Student: A lone tryptophan sits in a loop of our target, NifZ from Gammaproteobacteria, at a site rich in acidic residues. The target sequence is: MNLEDLQPGDVVFAASHIYNDGGIPKVPEDKLLAEPGTRGVIVETGHLEEAPDRKVYLVRFEDTELNLGPPTGCWPEELKTAN

The binder is a nanobody, starting as: QVQLVESGGGLVQAGGSLRLSCAASGLTSDYRGMAWFRRAPGKEREFVAAISGSGGSTYYADSVKGRFTISRDHAKNTVSLQMNSLRPEDTAVYYCAASRYGFRTPYFRKIISFYWGQGTRVTVSA

Folding the sequences together gives this model.
């Protein structure tokens, strides 16, 4: 399944270390949000206004207790699907 | 009030290098990360690279990974793109961009808006 086919509710995985860029309130800037392989759930999909073919994804990643963390905006390069 | 000014574009032979710079003014702590995009003739604007507000995290399109390096110089208040091993397909106008609302926001909108620079032209000759 391509990243482009993902819908809300679908499972994805982090493809890299994902840090807070400062855009999540009350979470420290540069706090680690996910490591490569961390499982997450698509909450929403979107695109860039001036580059509509460039998709972006809102993902909630699981913590070590399998609870979902905060919604986190992700670039396509930061995500992968299962094999 | 937000202004992004790119510099460093020009003509270079394939295999060569260029360093682009983006000077930002008017950004507050609410602007988190910065990015470079490019538009080749007849194509849509495409993502090249992004860097976090602190400069600790970087992201690259597959087409430039390993050849381009995005960096942030807090002392100079600039974001740079070092472009090595340039190819003719890298020919484009390169735009510096800053997210209006932060990219990681939990209040994600389906359409992400940026402040954009005017662009700087890079031409890579065969």
């Amino acid at each position: 399944m391509n990243l482009e086919d993902l819908q809300p509710g679908d499972v994805v995985f982090a493809a890299s270390h994902i840090y807070n860029d400062g855009g999540i309130p009350k979470v420290p800037e540069d706090k680690l949000l996910a490591e490569p392989g961390t499982r997450g759930v698509i909450v929403e999909t979107g695109h860039l206004e001036e580059a509509p073919d460039r998709k972006v994804y809102l993902v909630r990643f699981e913590d070590t207790e399998l609870n979902l963390g905060p919604p986190t905006g992700c670039w396509p390069e930061e995500l992968k699907t299962a094999n | 009030q937000v202004q992004l000014v790119e510099s460093g574009g020009g003509l270079v032979q394939a295999g060569g290098s260029l360093r682009l710079s983006c000077a930002a003014s008017g950004l507050t702590s609410d602007y988190r990360g910065m990015a470079w995009f490019r538009r080749a003739p007849g194509k849509e604007r495409e993502f090249v690279a992004a860097i976090s507000g602190s400069g600790g995290s970087t992201y690259y399109a597959d087409s430039v990974k390993g050849r381009f390096t995005i960096s942030r110089d807090h002392a100079k208040n600039t974001v740079s793109l070092q472009m090595n091993s340039l190819r003719p397909e890298d020919t484009a106008v390169y735009y510096c961009a800053a997210s209006r609302y932060g990219f990681r926001t939990p209040y994600f909108r389906k359409i992400i808006s940026f402040y954009w620079g005017q662009g700087t032209r890079v031409t890579v000759s065969a």

Tutor: Every structure here, and every verdict on whether binding rises, falls or holds, is computed rather than measured. Numbering runs sequentially along each chain, not by an antibody scheme. Each candidate is built on the best design so far, the template.

Student: Say we engineer R32S and R104L into the binder. Gain, loss, or no real change?

Tutor: A predicted loss. Arginines leave CDR1 and CDR3, which may matter against an acidic site, but neither this candidate nor the start docks reliably, so contacts cannot explain it.

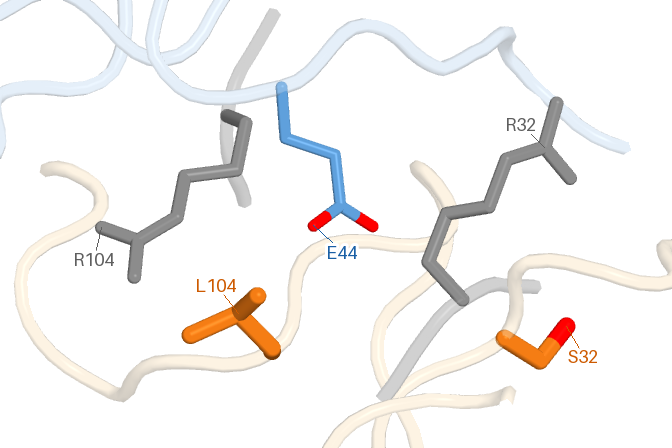
R104L and R32S, with the old binder laid onto the new pose, old side chains in gray, new ones in orange and target Glu44 in blue. Only one of the repeated predictions is pictured each time, with dashes for its possible hydrogen bonds; a bond that most other predictions lack is treated as absent in the text.

Student: Does S113K reduce the predicted affinity?

Tutor: No, it stays about the same. CDR3 gains a positive charge, but the binder's placement remains uncertain. The start is still the template.

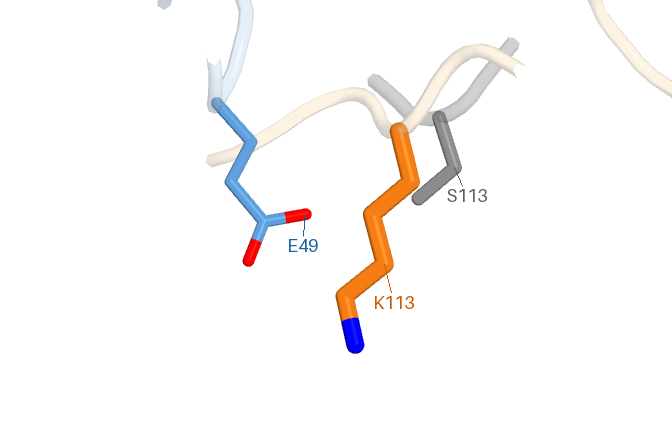
S113K, with target Glu49.

Student: Would ordering S52M give me a better binder?

Tutor: Yes, a far better one is predicted. A credible pose appears, with Met52 in CDR2 lying against target Trp75. Methionine's long, nonpolar side chain plausibly covers the ring as a small, polar serine cannot. This becomes the template.

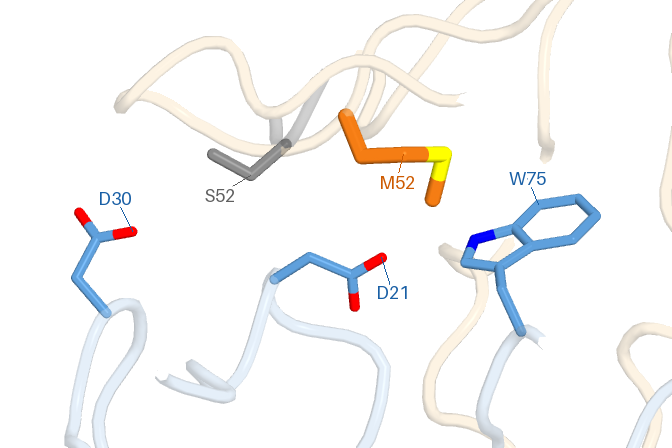
S52M, with target Asp21, Asp30 and Trp75.

Student: Can I order G102N with R109D without worrying about losing binding?

Tutor: No, predicted binding drops sharply. In CDR3, Gly102 only grazes target Asp21, whereas asparagine contacts Asp21 through Gly23 and hydrogen-bonds to the Gly22 backbone. Binder Arg109 brushes target Glu44 and Glu49, while aspartate holds no contact. Charge repulsion or lost glycine flexibility could be responsible.

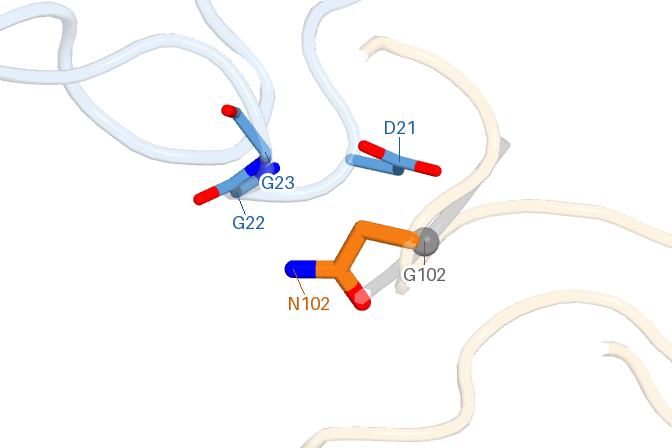
G102N, with target Asp21, Gly22 and Gly23.

Student: Suppose we introduce T105G and I111L. Gain, loss, or neither?

Tutor: A predicted gain. In CDR3, Thr105 rests on target Gly23, while glycine makes only glancing contacts. Ile111 skims target Glu49 and Glu50, but leucine reaches Trp75 and hydrogen-bonds through its backbone to Glu50. The binder's framework residues Phe37 and Arg45 also engage Glu50. Leucine may fit better, though neither substitution is isolated. Both enter the template.

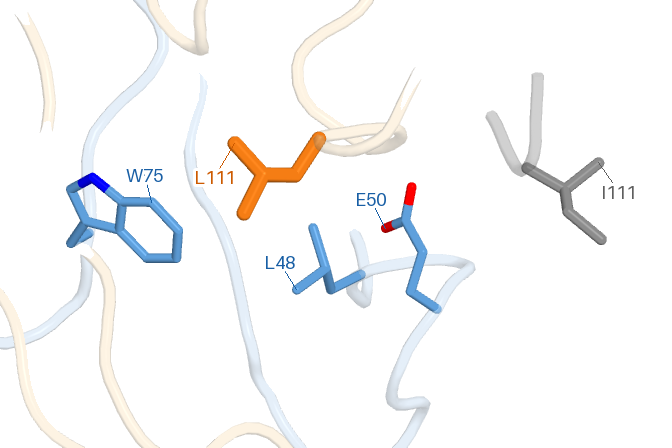
I111L, with the old binder laid onto the new pose, and target Leu48, Glu50 and Trp75.

Student: Does G102I with P106S reduce the modelled affinity?

Tutor: Yes, greatly. In CDR3, Gly102 and Pro106 lightly touch target Asp21 and Leu58 respectively, yet replacing both leaves no reliable pose. Glycine permits unusual backbone turns and proline restricts them, so they may shape the loop.

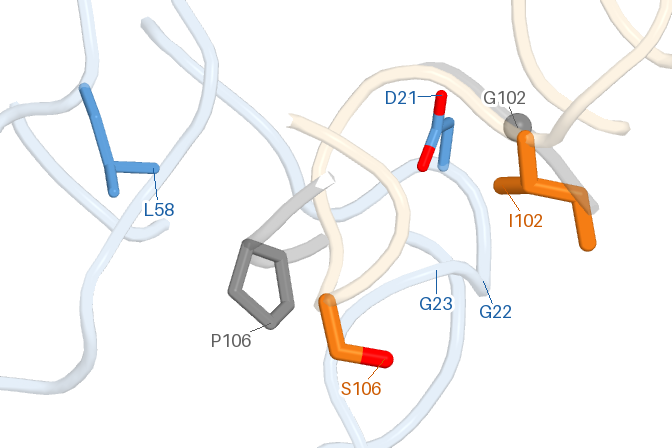
G102I and P106S, with target Asp21, Gly22, Gly23 and Leu58.

Student: Would R32P with G105K give me a better binder?

Tutor: No, a worse one is expected. Binder Arg32 leans on target Gly22, a contact proline gives up, while Lys105 settles against target Gly23. The pose shifts, and binder Phe37 and Arg45 lose their earlier contacts with target Glu50. Either substitution could be the cause.

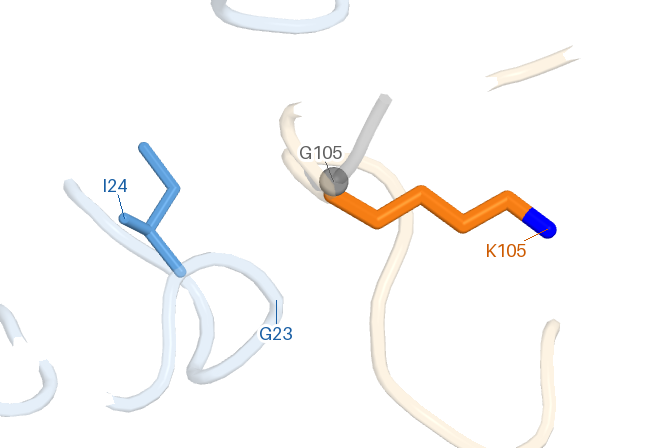
G105K, with target Gly23 and Ile24.

Student: Can I safely order F108G with L111S?

Tutor: Yes, predicted binding holds about steady. In CDR3, Phe108 covers target strand residues including Glu44, Val56 and Leu58, while glycine merely grazes Leu48. Ser111 hydrogen-bonds to target Glu50 but lacks leucine's contact with Trp75. Binder neighbors may compensate, as Arg109 moves onto target Leu58 and Ile112 onto target Trp75. The template stays unchanged.

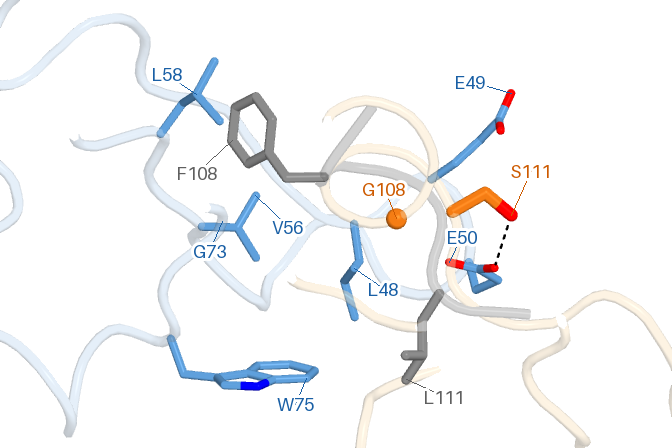
F108G and L111S, with target residues including Leu48, Glu50, Leu58 and Trp75.

Student: Say we engineer in G33A. Which way does binding go?

Tutor: Down, by prediction. Neither residue at this CDR1 position keeps a target contact. Elsewhere, binder Tyr59 and Tyr60 lose contacts with target Glu77 while other contacts form, so the cause is unclear.

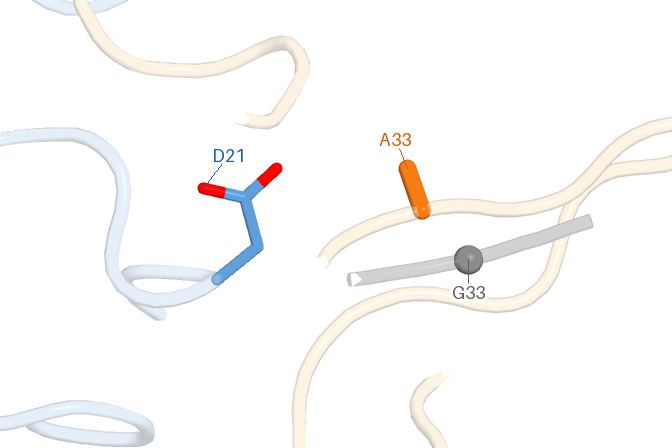
G33A, with target Asp21.

Student: Does S54F with F103G reduce the computed affinity?

Tutor: Yes, severely. Ser54 in CDR2 hydrogen-bonds to target Asp30, and Phe103 in CDR3 nestles among target Val56, Gly73, Cys74 and Trp75. With both replaced, no dependable pose remains. Removing the ring probably leaves a gap, though the lost hydrogen bond may contribute.

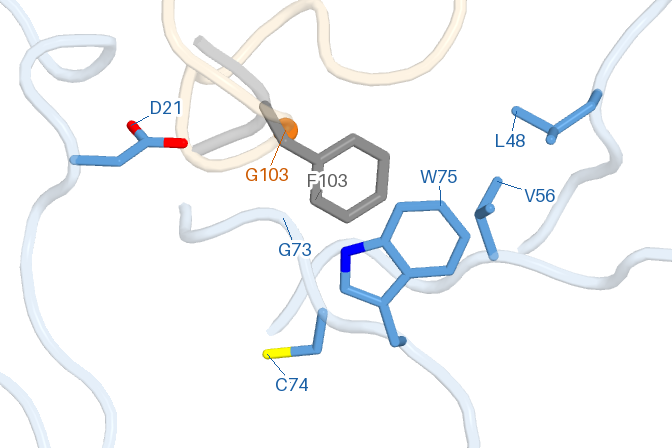
F103G, with target residues including Val56, Gly73, Cys74 and Trp75.

Student: Would ordering S54R with R104N improve on the template?

Tutor: No, it is predicted to be far worse. Binder Arg54 forms a salt bridge with target Asp30, where serine offers a hydrogen bond. But the template's Arg104 bridges to target Glu78 and hydrogen-bonds to the Tyr19 and Gly73 backbones. The shorter, neutral asparagine retains Gly73 but loses Tyr19 and Glu78, which may outweigh the new bridge.

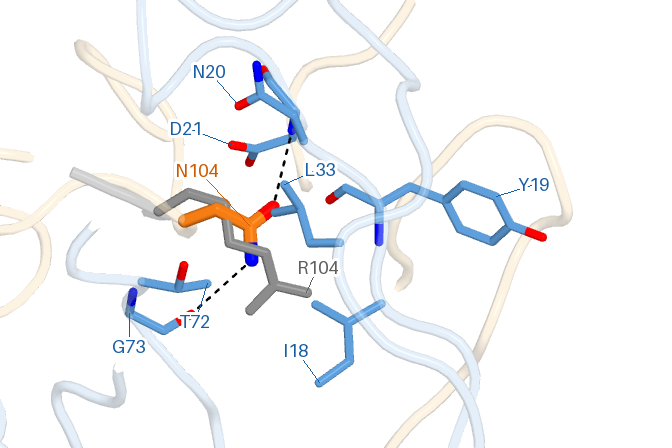
R104N, with target residues including Tyr19, Asp21, Leu33 and Gly73.

Student: Can I order F103G with L111S without risking binding?

Tutor: No, expect a steep drop. Both original side chains touch target Trp75, and without them the binder has no convincing placement. Since L111S is tolerated alongside F108G, and both candidates carrying F103G fare badly, suspicion falls on losing Phe103.

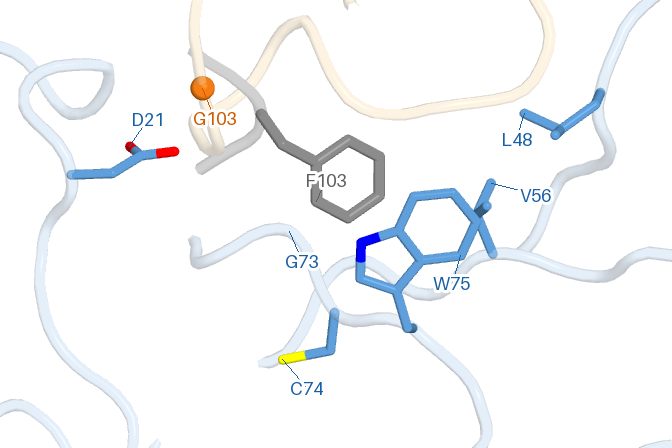
F103G, with target residues including Asp21, Leu48, Val56 and Trp75.

Student: Say we make R104E. Gain, loss, or no real change?

Tutor: A large predicted loss. Glutamate keeps none of arginine's target contacts, and the binder adopts a different pose. A negative side chain is probably repelled by target Asp21 and Glu78, and it cannot donate hydrogen bonds to backbone carbonyls.

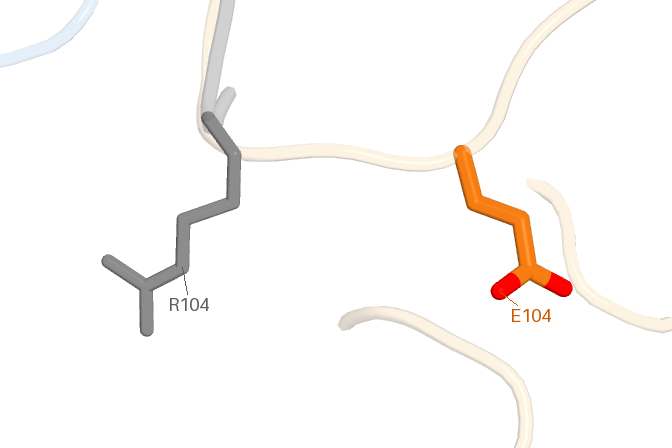
R104E, with the old binder laid onto the new pose and no target residue near enough to draw.

Student: Does G33A with G105T reduce the predicted affinity?

Tutor: No, it raises it greatly, and both enter the template. Binder Ala33 now grazes target Asp21. The restored Thr105 touches lightly, as glycine does, but extends to target Pro71 and Thr72. The pose shifts: binder Arg45 forms a salt bridge with target Glu50, binder Phe37 meets target Arg54, and binder Ala50 meets target Trp75. G33A alone ranks worse, so threonine makes the difference when Ala33 is present, perhaps by steadying CDR3.

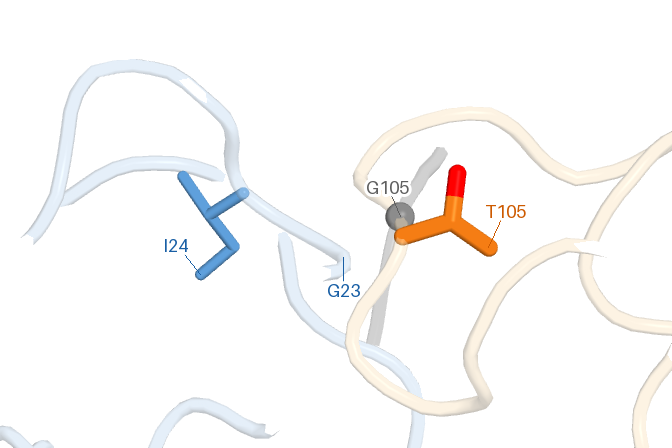
G105T, with target Gly23 and Ile24.

Student: Would ordering G55Y give me a better binder?

Tutor: No, the prediction is far worse. Gly55 in CDR2 has no lasting contact, whereas tyrosine lies against target Tyr19 and Asp30. Meanwhile binder Phe37, Pro106 and Leu111 lose target Arg54, Ile24 and Val56 respectively. The bulky ring may gain local contact by unseating other parts of the interface.

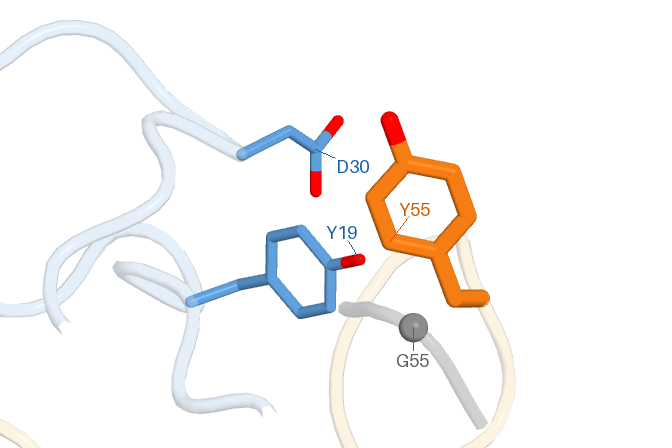
G55Y, with target Tyr19 and Asp30.

Student: Can I order F108L without worrying?

Tutor: No, predicted binding drops. Binder Phe108 spans target Glu44, Thr45, Gly46 and Leu58, and leucine reaches only the first two. The broad ring seems useful in this pose, although an earlier template tolerates glycine here alongside L111S, possibly because its neighbors rearrange.

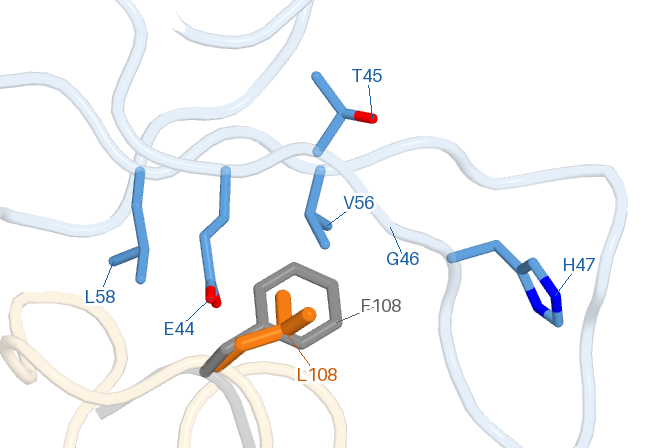
F108L, with target residues including Glu44, Thr45, Gly46 and Leu58.

Student: Suppose we engineer in I112F. Gain, loss, or neither?

Tutor: A predicted loss. Ile112 in CDR3 sits against target His47 and Glu49 and pairs its backbone with that of Glu49. Phenylalanine touches target Gly46, His47, Leu48 and Val56 but loses that hydrogen bond, suggesting that its bulk displaces the loop.

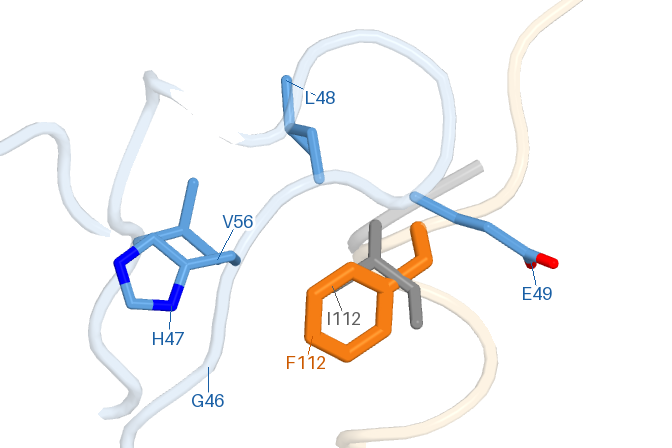
I112F, with target Gly46, His47, Leu48, Glu49 and Val56.

Student: Which design ranks best overall?

Tutor: The one carrying G33A, S52M and I111L, with position 105 back at threonine. It is predicted to bind far better than the start, with a confidently modelled interface. Its sequence is: QVQLVESGGGLVQAGGSLRLSCAASGLTSDYRAMAWFRRAPGKEREFVAAIMGSGGSTYYADSVKGRFTISRDHAKNTVSLQMNSLRPEDTAVYYCAASRYGFRTPYFRKLISFYWGQGTRVTVSA

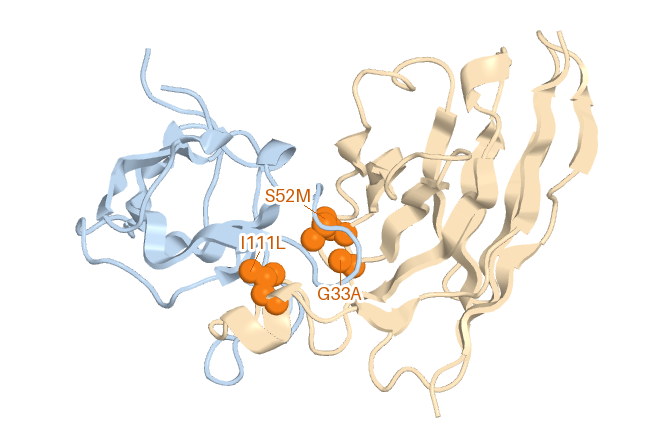
The whole final complex, with the target in pale blue, the binder in pale orange and side chains that differ from the start as orange spheres.

Student: So what does this target want from a binder?

Tutor: The predictions favor nonpolar and aromatic cover around target Trp75, supplied by binder Met52 and Phe103 along with Ala50, Tyr59 and Phe114. They favor arginine at binder position 104, long and positive enough to reach both target Glu78 and nearby backbone carbonyls. Along the target's strands, they favor binder Phe108 and Leu111, with Ile112 keeping its backbone bond to target Glu49. Binder Arg45 and Ser54 provide polar partners for target Glu50 and Asp30, and binder Ala33 is favored when accompanied by Thr105.

They disfavor an acid at binder position 104, stripping the ring from 103, and extra bulk at 55 or 112. Both candidates replacing Gly102 also fare badly, though each carries another substitution. Added contact at one position is a poor trade when it appears to unseat the rest of the binder.